An arginine on one of the target's helices lies against a cluster of light-chain side chains in the starting antibody Fv. The target is a Desulfovibrionaceae protein, possibly a single domain of it, and the site is mostly helical, with both hydrophobic and charged patches. The structures here are computed, and every outcome reflects a predicted interface rather than a measured affinity.

Target: MEISGQLEIGYQDDQGCFHKTFTMRLATLEDIEKAIEAAGIGASTARIRRYEWARTLTQLGSFKDEAITPEMLATLASTEFGILEDAQETLRGKLKAVSNASKNTEC

Starting Fv: VH: QVQLQESGPGLVKPSQTLSLTCSFSGFSSSPDDLEFGWIRQPSGKGLEWLAYISLFGRKYYNPSLKSRLTISKDTSKNQVSLKITSVTAADTAVYFCARVWLLIFDYWGQGTLVTVSS VL: DIQMTQSTSSLSASVGDRVTITCRASQRIEFYVAWYQQKPGKAVKLLIYYAKFLQSGVPSRFSGSGSGTDYTLTISSLQQEDFATYFCQQYLVLPLTFGQGTKLEIK

Here is the predicted structure of the unmutated complex.
């Protein structure tokens, strides 16, 4: 289950090119656990989300999967946080819809 | 020593606007990086989420009260505020502010009772 | 909206007992569950988040489990200070919603 979207400014790579398109998958419990661990004790929501999104973004421009790092996401303009947050909320809404549809077909 | 303290009018007349303030202190994060929400509890009843204010000023409201609610954060005063317009007796409750962390409320104030009565 | 149901409103137990409090969601919420403790005159305290992660400073006798729609809070050996009201909360989607509470009383 994935969603695609577009950043406003994007990630600027070392060649000066901007990467705006992204694809995000739904977080697993492991993704959340690893993000909290990596962010450290007492970390803010912003820091934990950055580590979580580094795991759940499957594409950011030409970068794929593990090539997308928390350090890259730390360079994004602050307004991009809301765009990624909205994408994540939309994914959670898709999970709600799928859960309702599958109630009658669960094994 | 994280502290959240609600302040409110105690008594409000029907049809008036209820204004609440929450003073926060003791968080290690910058005030700009903090998210806060409001929850209420009518006497002998459960908890009802009202609103939260996210990073960079994004605001989220319970749809059941959305047109009546306004949340704001003033980082220069270390305060979060909630207004509820056109109150009725149904708005009588203890009102809590809380720090929002991953859509969870990890630190709560003690609460302040607001009674709506003529 | 996702409704959270705590079917037991009141539970009697003795110090040293193993206590289990249950919470059921109206649809699958996949670990997006938190548990809270409320005592009169005290601030509400977060105990468990993401269904099973223990909040810092919470005694290890508290644990959480569950999946899908059914979640539990367990106190492995009840202490005098554990007599309180316990709430679950879902945070998969807005609006954020709470269970009605389970009051744990001295037998």
């Amino acid at each position: 289950m994935e969603i695609s979207g577009q950043l406003e400014i994007g990630y600027q790579d070392d060649q000066g090119c901007f990467h705006k398109t992204f694809t995000m998958r739904l977080a697993t419990l492991e993704d959340i656990e690893k993000a909290i661990e990596a962010a450290g004790i007492g970390a803010s929501t912003a820091r934990i989300r950055r580590y979580e999104w580094a795991r759940t973004l499957t594409q950011l421009g030409s970068f794929k999967d593990e090539a997308i790092t928390p350090e890259m996401l730390a360079t994004l303009a602050s307004t991009e946080f809301g765009i990624l947050e909205d994408a994540q909320e939309t994914l959670r809404g898709k999970l709600k819809a799928v859960s309702n549809a599958s109630k009658n077909t669960e094994c | 020593q994280v502290q959240l303290q609600e302040s409110g009018p105690g008594l409000v007349k029907p049809s008036q606007t209820l204004s609440l303030t929450c003073s926060f202190s003791g968080f290690s994060s910058s005030p700009d990086d903090l998210e806060f929400g409001w929850i209420r509890q009518p006497s002998g009843k459960g908890l009802e989420w009202l609103a939260y204010i996210s990073l960079f000023g994004r605001k989220y409201y319970n749809p059941s009260l959305k047109s009546r609610l306004t949340i704001s954060k003033d980082t220069s005063k270390n305060q979060v505020s909630l207004k509820i317009t056109s109150v009725t007796a149904a708005d009588t409750a203890v009102y809590f502010c809380a720090r929002v962390w991953l859509l969870i409320f990890d630190y709560w104030g003690q609460g302040t009772l607001v009674t709506v009565s003529s | 909206d996702i409704q959270m149901t705590q079917s037991t409103s009141s539970l009697s137990a003795s110090v040293g007992d193993r206590v289990t409090i249950t919470c059921r969601a109206s649809q699958r919420i996949e670990f997006y569950v938190a548990w809270y403790q409320q005592k009169p005159g005290k601030a509400v305290k977060l105990l468990i988040y993401y269904a099973k992660f223990l909040q810092s400073g919470v005694p290890s006798r508290f644990s959480g489990s569950g999946s899908g729609t059914d979640y539990t809070l367990t106190i492995s050996s009840l202490q005098q200070e554990d007599f309180a009201t316990y709430f679950c909360q879902q945070y998969l989607v807005l609006p954020l919603t709470f269970g009605q509470g389970t009051k744990l009383e001295i037998k």

Numbering runs sequentially along each chain. That arginine, target Arg92, meets light Tyr32, Tyr91, Leu92 and Val93. Light CDR1 and CDR2 cover target Leu29, heavy CDR2 covers target Phe81, and heavy CDR3 rests on target Ile48. Each candidate is compared with the parent sequence, the best design up to that point.

Light Val93Leu is predicted to be helpful and enters the parent sequence. Valine lies against target Arg92 and Lys96, whereas leucine keeps Arg92 and trades Lys96 for Gly93. The longer side chain may fill the space that glycine leaves on the helix surface. The gain comes even though light Arg28 loses target Ser99 and its salt bridge to Glu106.

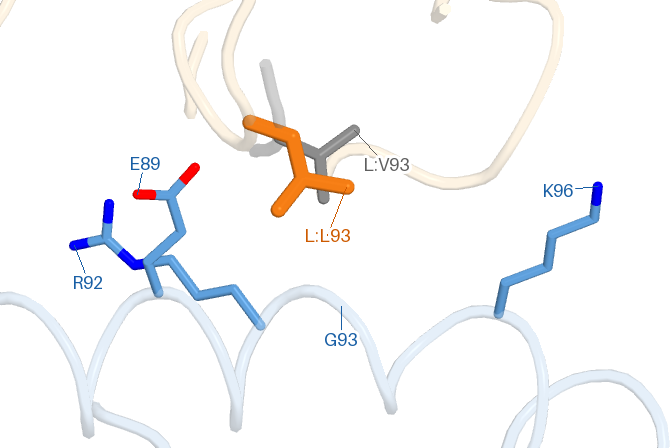
Light Val93Leu, with the old side chain gray, the new one orange, and target Glu89, Arg92, Gly93 and Lys96 blue. Only one of the repeated predictions is pictured each time, with dashes for its possible hydrogen bonds; a bond that most other predictions lack is treated as absent in the text.

With light Leu93Asp, predicted binding is far weaker, so leucine stays. Aspartate forms a salt bridge with target Lys96 but gives up Arg92 and Gly93, and heavy Glu35 loses its hydrogen bond to target Thr45. New salt bridges, here and elsewhere, apparently cannot replace the leucine's packing.

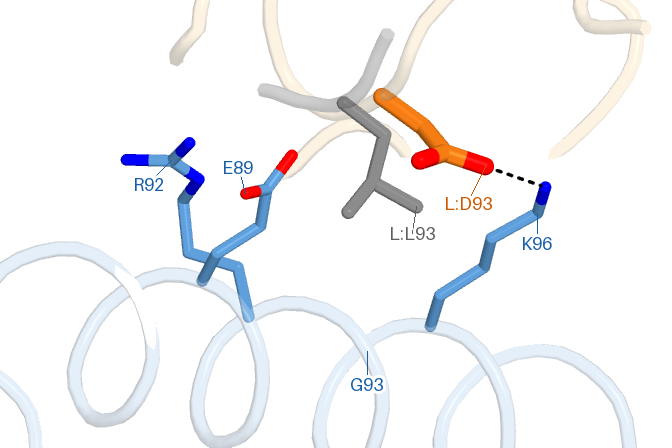
Light Leu93Asp with target Glu89, Arg92, Gly93 and Lys96.

Light Arg28Leu/Phe31Leu comes out far behind in the prediction and is dropped. In the parent sequence, light Arg28 only grazes target Leu95, while light Phe31 rests on target Leu29. The candidate cannot be placed reliably on the target, so there are no new contacts to interpret, and neither mutation can be blamed alone.

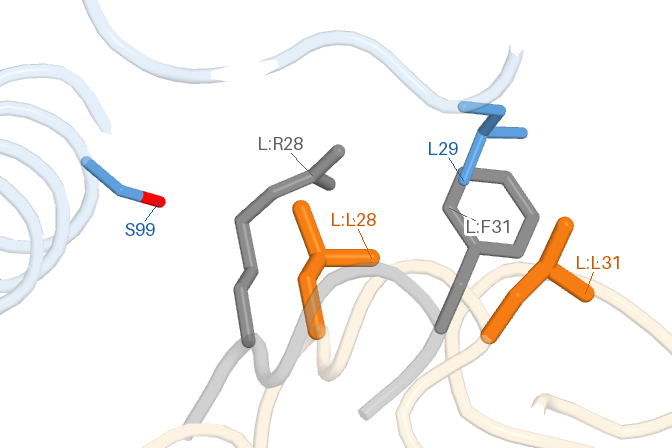
Light Arg28Leu/Phe31Leu with target Leu29 and Ser99.

Light Leu92Phe increases predicted affinity and is carried forward. Like leucine, phenylalanine lies against target Arg92 and Leu95, and its backbone now also hydrogen-bonds to Arg92. The ring plausibly offers a broader surface to the arginine while settling the loop into a position that allows this bond.

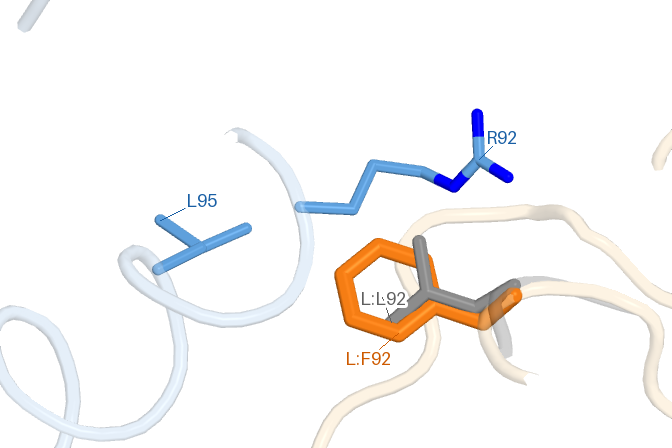
Light Leu92Phe with target Arg92 and Leu95.

Light Phe31Tyr/Tyr50Arg is predicted to be very harmful and is discarded. The original rings cover target Leu29 and Ile32, respectively, and the candidate yields no trustworthy bound structure. Putting a charge against this hydrophobic patch could be costly, although the added hydroxyl at light 31 may also contribute.

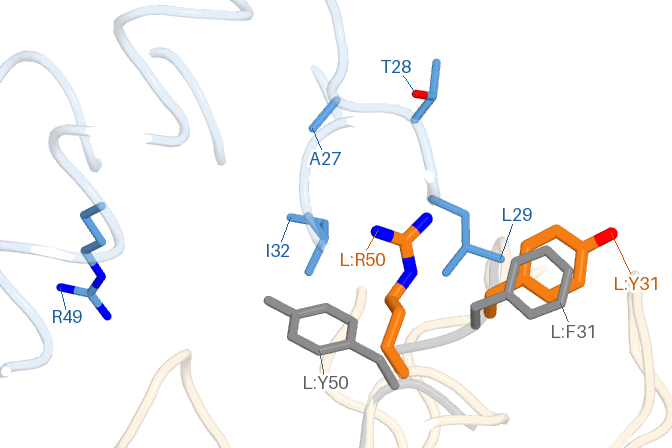
Light Phe31Tyr/Tyr50Arg with target Leu29, Ile32 and Arg49.

Heavy Phe56His leaves predicted affinity about the same, and phenylalanine stays. Histidine preserves the contacts with target Ser78 and Phe81 and reaches Gly82, hydrogen-bonding to its backbone. Meanwhile heavy Glu35 loses its hold on target Thr45, which may offset the new bond.

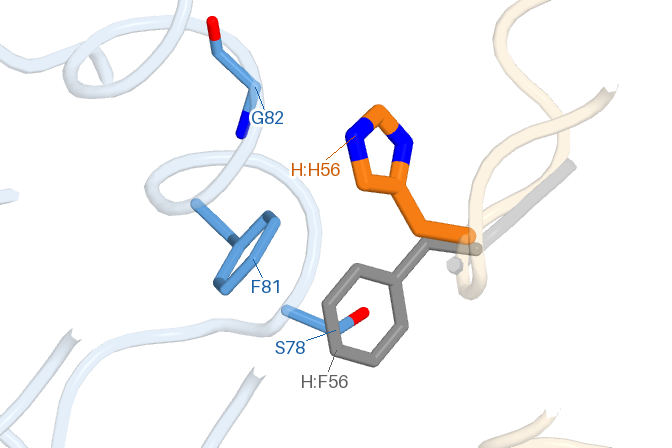
Heavy Phe56His with target Ser78, Phe81 and Gly82.

For heavy Val100Tyr, predicted affinity decreases sharply, and valine is retained. Valine just brushes target Thr45, and tyrosine does little more with Thr45 and Arg49. Its neighbours suffer, however: heavy Trp101 loses its hydrogen bond to the target Ala43 backbone, and heavy Leu102 loses both its backbone hydrogen bond and its packing with target Thr45. The bulky ring probably displaces the loop.

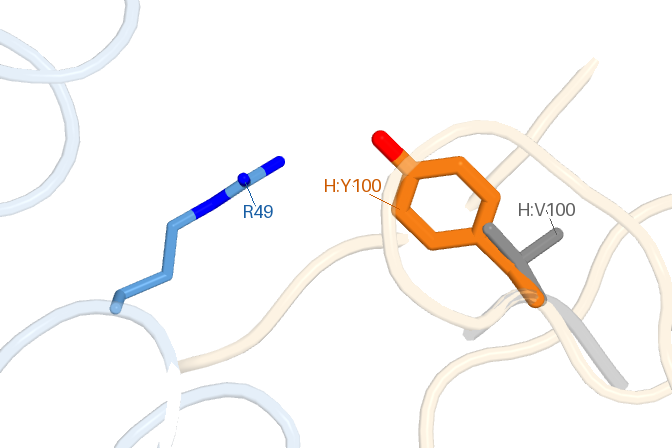
Heavy Val100Tyr with target Arg49.

Heavy Leu102Val/light Phe92Gln gives much weaker predicted binding and is set aside. Heavy Leu102 holds target Thr45 and Ile48, and light Phe92 holds target Arg92 and Leu95. No dependable complex emerges after the mutations. Removing hydrophobic surface at separate anchoring points is a likely cause, but their shares are unknown.

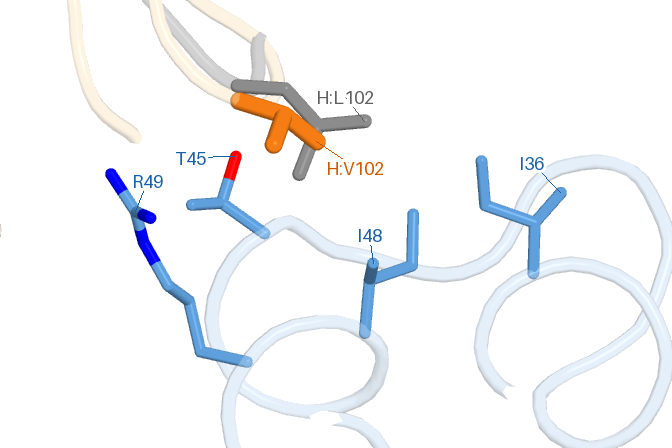
Heavy Leu102Val with target Ile36, Thr45, Ile48 and Arg49.

Light Phe31Trp is predicted to be harmless, though no improvement, and is not adopted. Either ring rests on target Leu29, suggesting room for a larger aromatic. Light Tyr50 picks up target Ile36 and light Leu93 picks up target Glu89, without evident benefit.

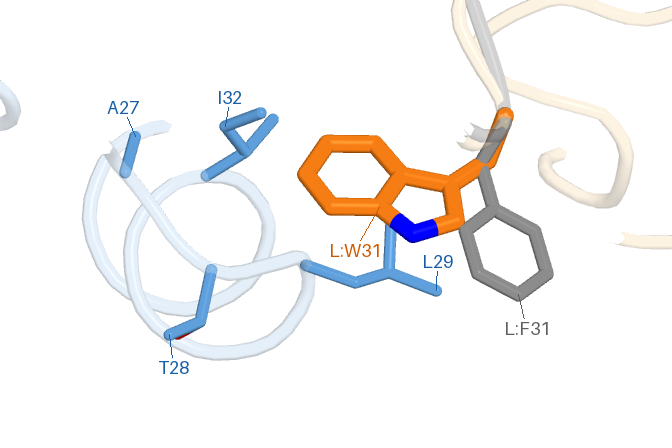
Light Phe31Trp with target Ala27, Thr28, Leu29 and Ile32.

Heavy Tyr60Lys/Leu102Trp comes out behind in the prediction, leaving the parent sequence in place. Lysine replaces tyrosine's hydrogen bond to target Asp86 with a salt bridge. Tryptophan keeps target Ile48 and the backbone bond to Thr45, stops packing against Thr45, and spreads onto Ile32, Ile36 and Arg49. These richer contacts do not explain the decline, and the pairing leaves open which mutation is responsible.

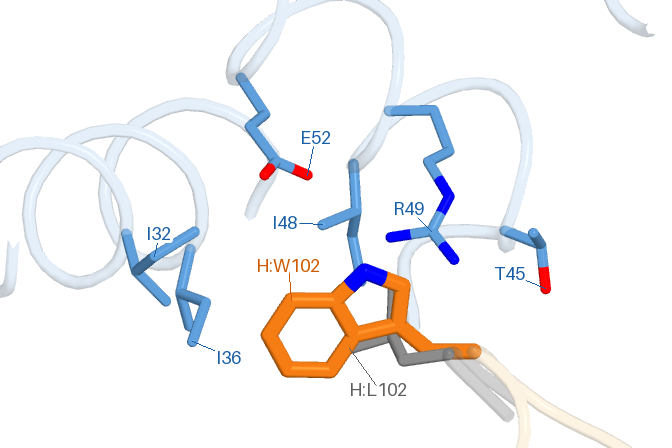
Heavy Leu102Trp with target Ile32, Ile36, Thr45, Ile48 and Arg49.

With light Leu94Trp, predicted binding is essentially unchanged, so leucine remains. Both residues lie against target Glu89 and hydrogen-bond to it through their backbone, which needs no particular side chain. Other contacts shift in both directions: heavy Arg58 gains a bond to the target Gly82 backbone, while heavy Tyr60 loses its bond to target Asp86.

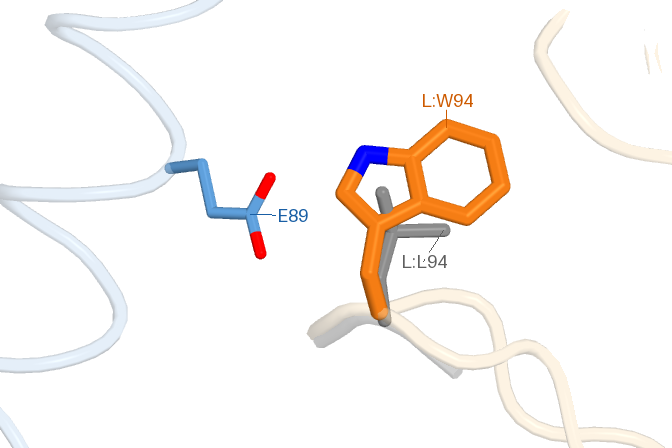
Light Leu94Trp with target Glu89.

Light Tyr32Arg/Leu93Ile greatly decreases predicted affinity and is rejected. Both original residues lean on target Arg92. The new arginine bonds instead to the target Ala27 backbone, and isoleucine leaves target Arg92 and Gly93 for Lys96. Uncovering Arg92 seems a reasonable explanation for the pair's result, though heavy Glu35 also loses its bond to target Thr45.

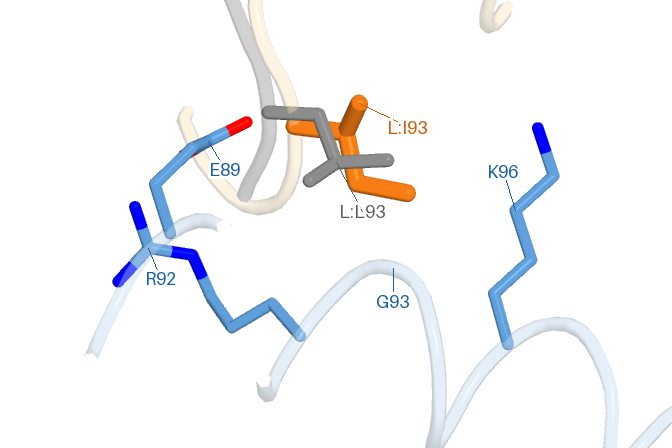
Light Leu93Ile with target Glu89, Arg92, Gly93 and Lys96.

Heavy Ser29Leu/light Leu94Lys comes out ahead in the prediction, and both mutations join the parent sequence. Where serine hardly reaches target Ser44, leucine sits against it. Lysine keeps the backbone hydrogen bond to target Glu89 and replaces simple packing with a salt bridge, a natural match for an acid. Heavy Leu102 also gains target Ile36, while heavy Tyr60 releases target Asp86. Either mutation, or both, could supply the gain.

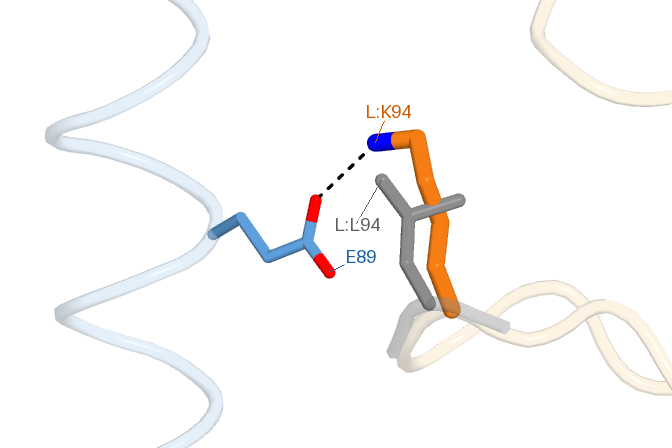
Light Leu94Lys with target Glu89.

Heavy Ser28Pro is neutral in the prediction and is not kept. Neither residue touches the target consistently, which probably explains the tolerance. Heavy Tyr60 regains its hydrogen bond to target Asp86.

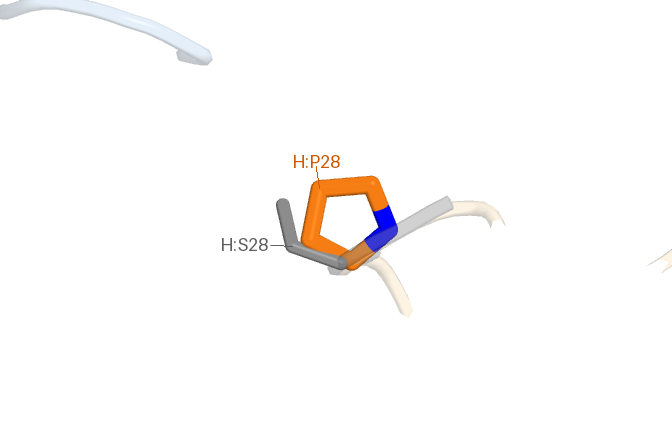
Heavy Ser28Pro, with no target residue near enough to draw.

Predicted affinity also holds steady with light Tyr91Phe, and tyrosine stays. In this background either ring only skims target Arg92, so the hydroxyl appears dispensable. Light Gln27 loses a hydrogen bond to target Lys96 as heavy Tyr60 recovers its bond to target Asp86.

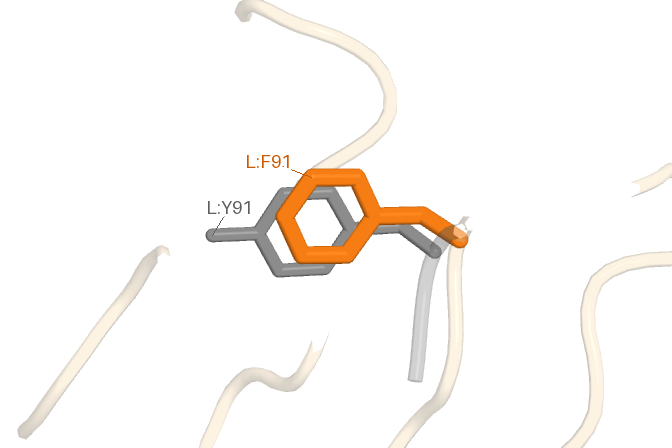
Light Tyr91Phe, with no target residue near enough to draw.

Heavy Phe56His, now made in the updated parent sequence, again comes out level in the prediction and is left out. This time histidine exchanges the packing against target Ser78 and Phe81 for a hydrogen bond to Ser78. Heavy Leu102 loses target Ile36, and heavy Tyr60 regains target Asp86. The position seems to accept either ring.

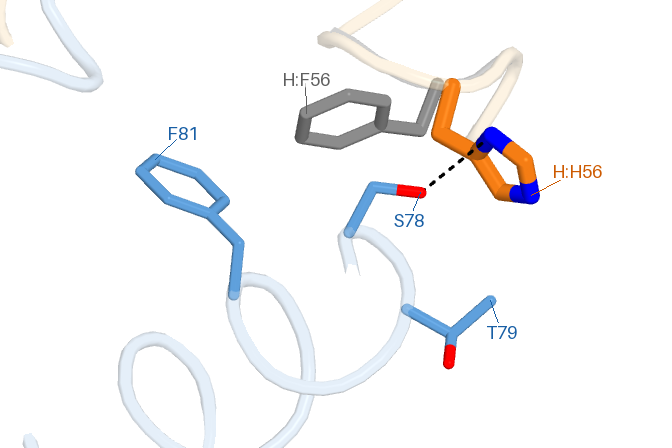
Heavy Phe56His with target Ser78, Thr79 and Phe81.

Heavy Ser54Ala is predicted to be harmless but brings no gain, so serine remains. Serine makes only glancing contact with target Glu85, and alanine has no steady partner, so there is presumably little to lose.

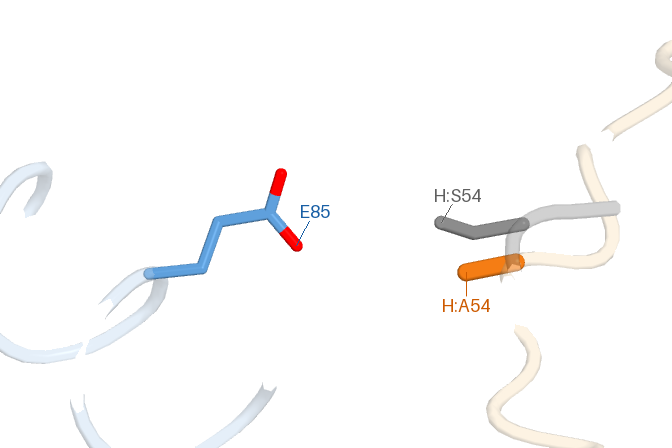
Heavy Ser54Ala with target Glu85.

The best design overall carries heavy Ser29Leu and light Leu92Phe/Val93Leu/Leu94Lys, and its predicted binding is far stronger than that of the starting Fv.

Final Fv: VH: QVQLQESGPGLVKPSQTLSLTCSFSGFSLSPDDLEFGWIRQPSGKGLEWLAYISLFGRKYYNPSLKSRLTISKDTSKNQVSLKITSVTAADTAVYFCARVWLLIFDYWGQGTLVTVSS VL: DIQMTQSTSSLSASVGDRVTITCRASQRIEFYVAWYQQKPGKAVKLLIYYAKFLQSGVPSRFSGSGSGTDYTLTISSLQQEDFATYFCQQYFLKPLTFGQGTKLEIK

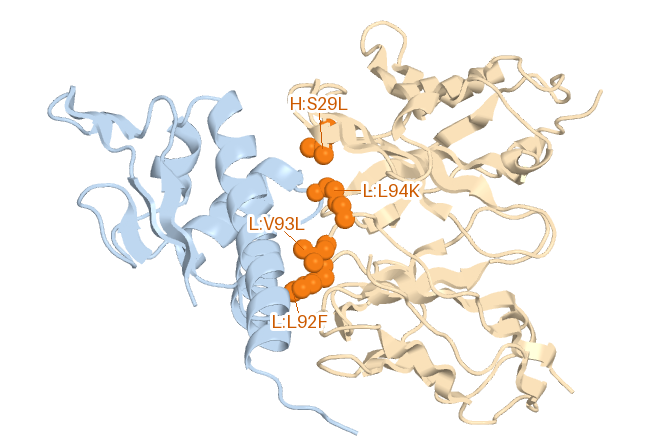
The final complex, with the target pale blue, the binder pale orange, and side chains that differ from the start as orange spheres.

The predictions favor a light CDR3 fitted closely to the helix around target Arg92. The clearest preferences are phenylalanine at light 92, against target Arg92 and Leu95, and leucine at light 93, over target Gly93. Light Tyr32 adds to the cover on the arginine. Lysine at light 94, facing target Glu89, and leucine at heavy 29, on target Ser44, are favored as a pair.

Elsewhere, the favored designs keep aromatics at light 31, 50 and 53 over target Leu29, Ile32 and Ile36. They also keep a compact valine at heavy 100, with heavy Trp101 and Leu102 on the target segment from Ala43 to Ile48. Heavy 56 takes phenylalanine or histidine equally well. The predictions argue against aspartate at light 93 and a bulky ring at heavy 100 and, less certainly because the mutations come paired, against arginine at light 32 or 50 and resizing heavy Leu102. Above all, they favor preserving close hydrophobic packing over trading it for an extra salt bridge.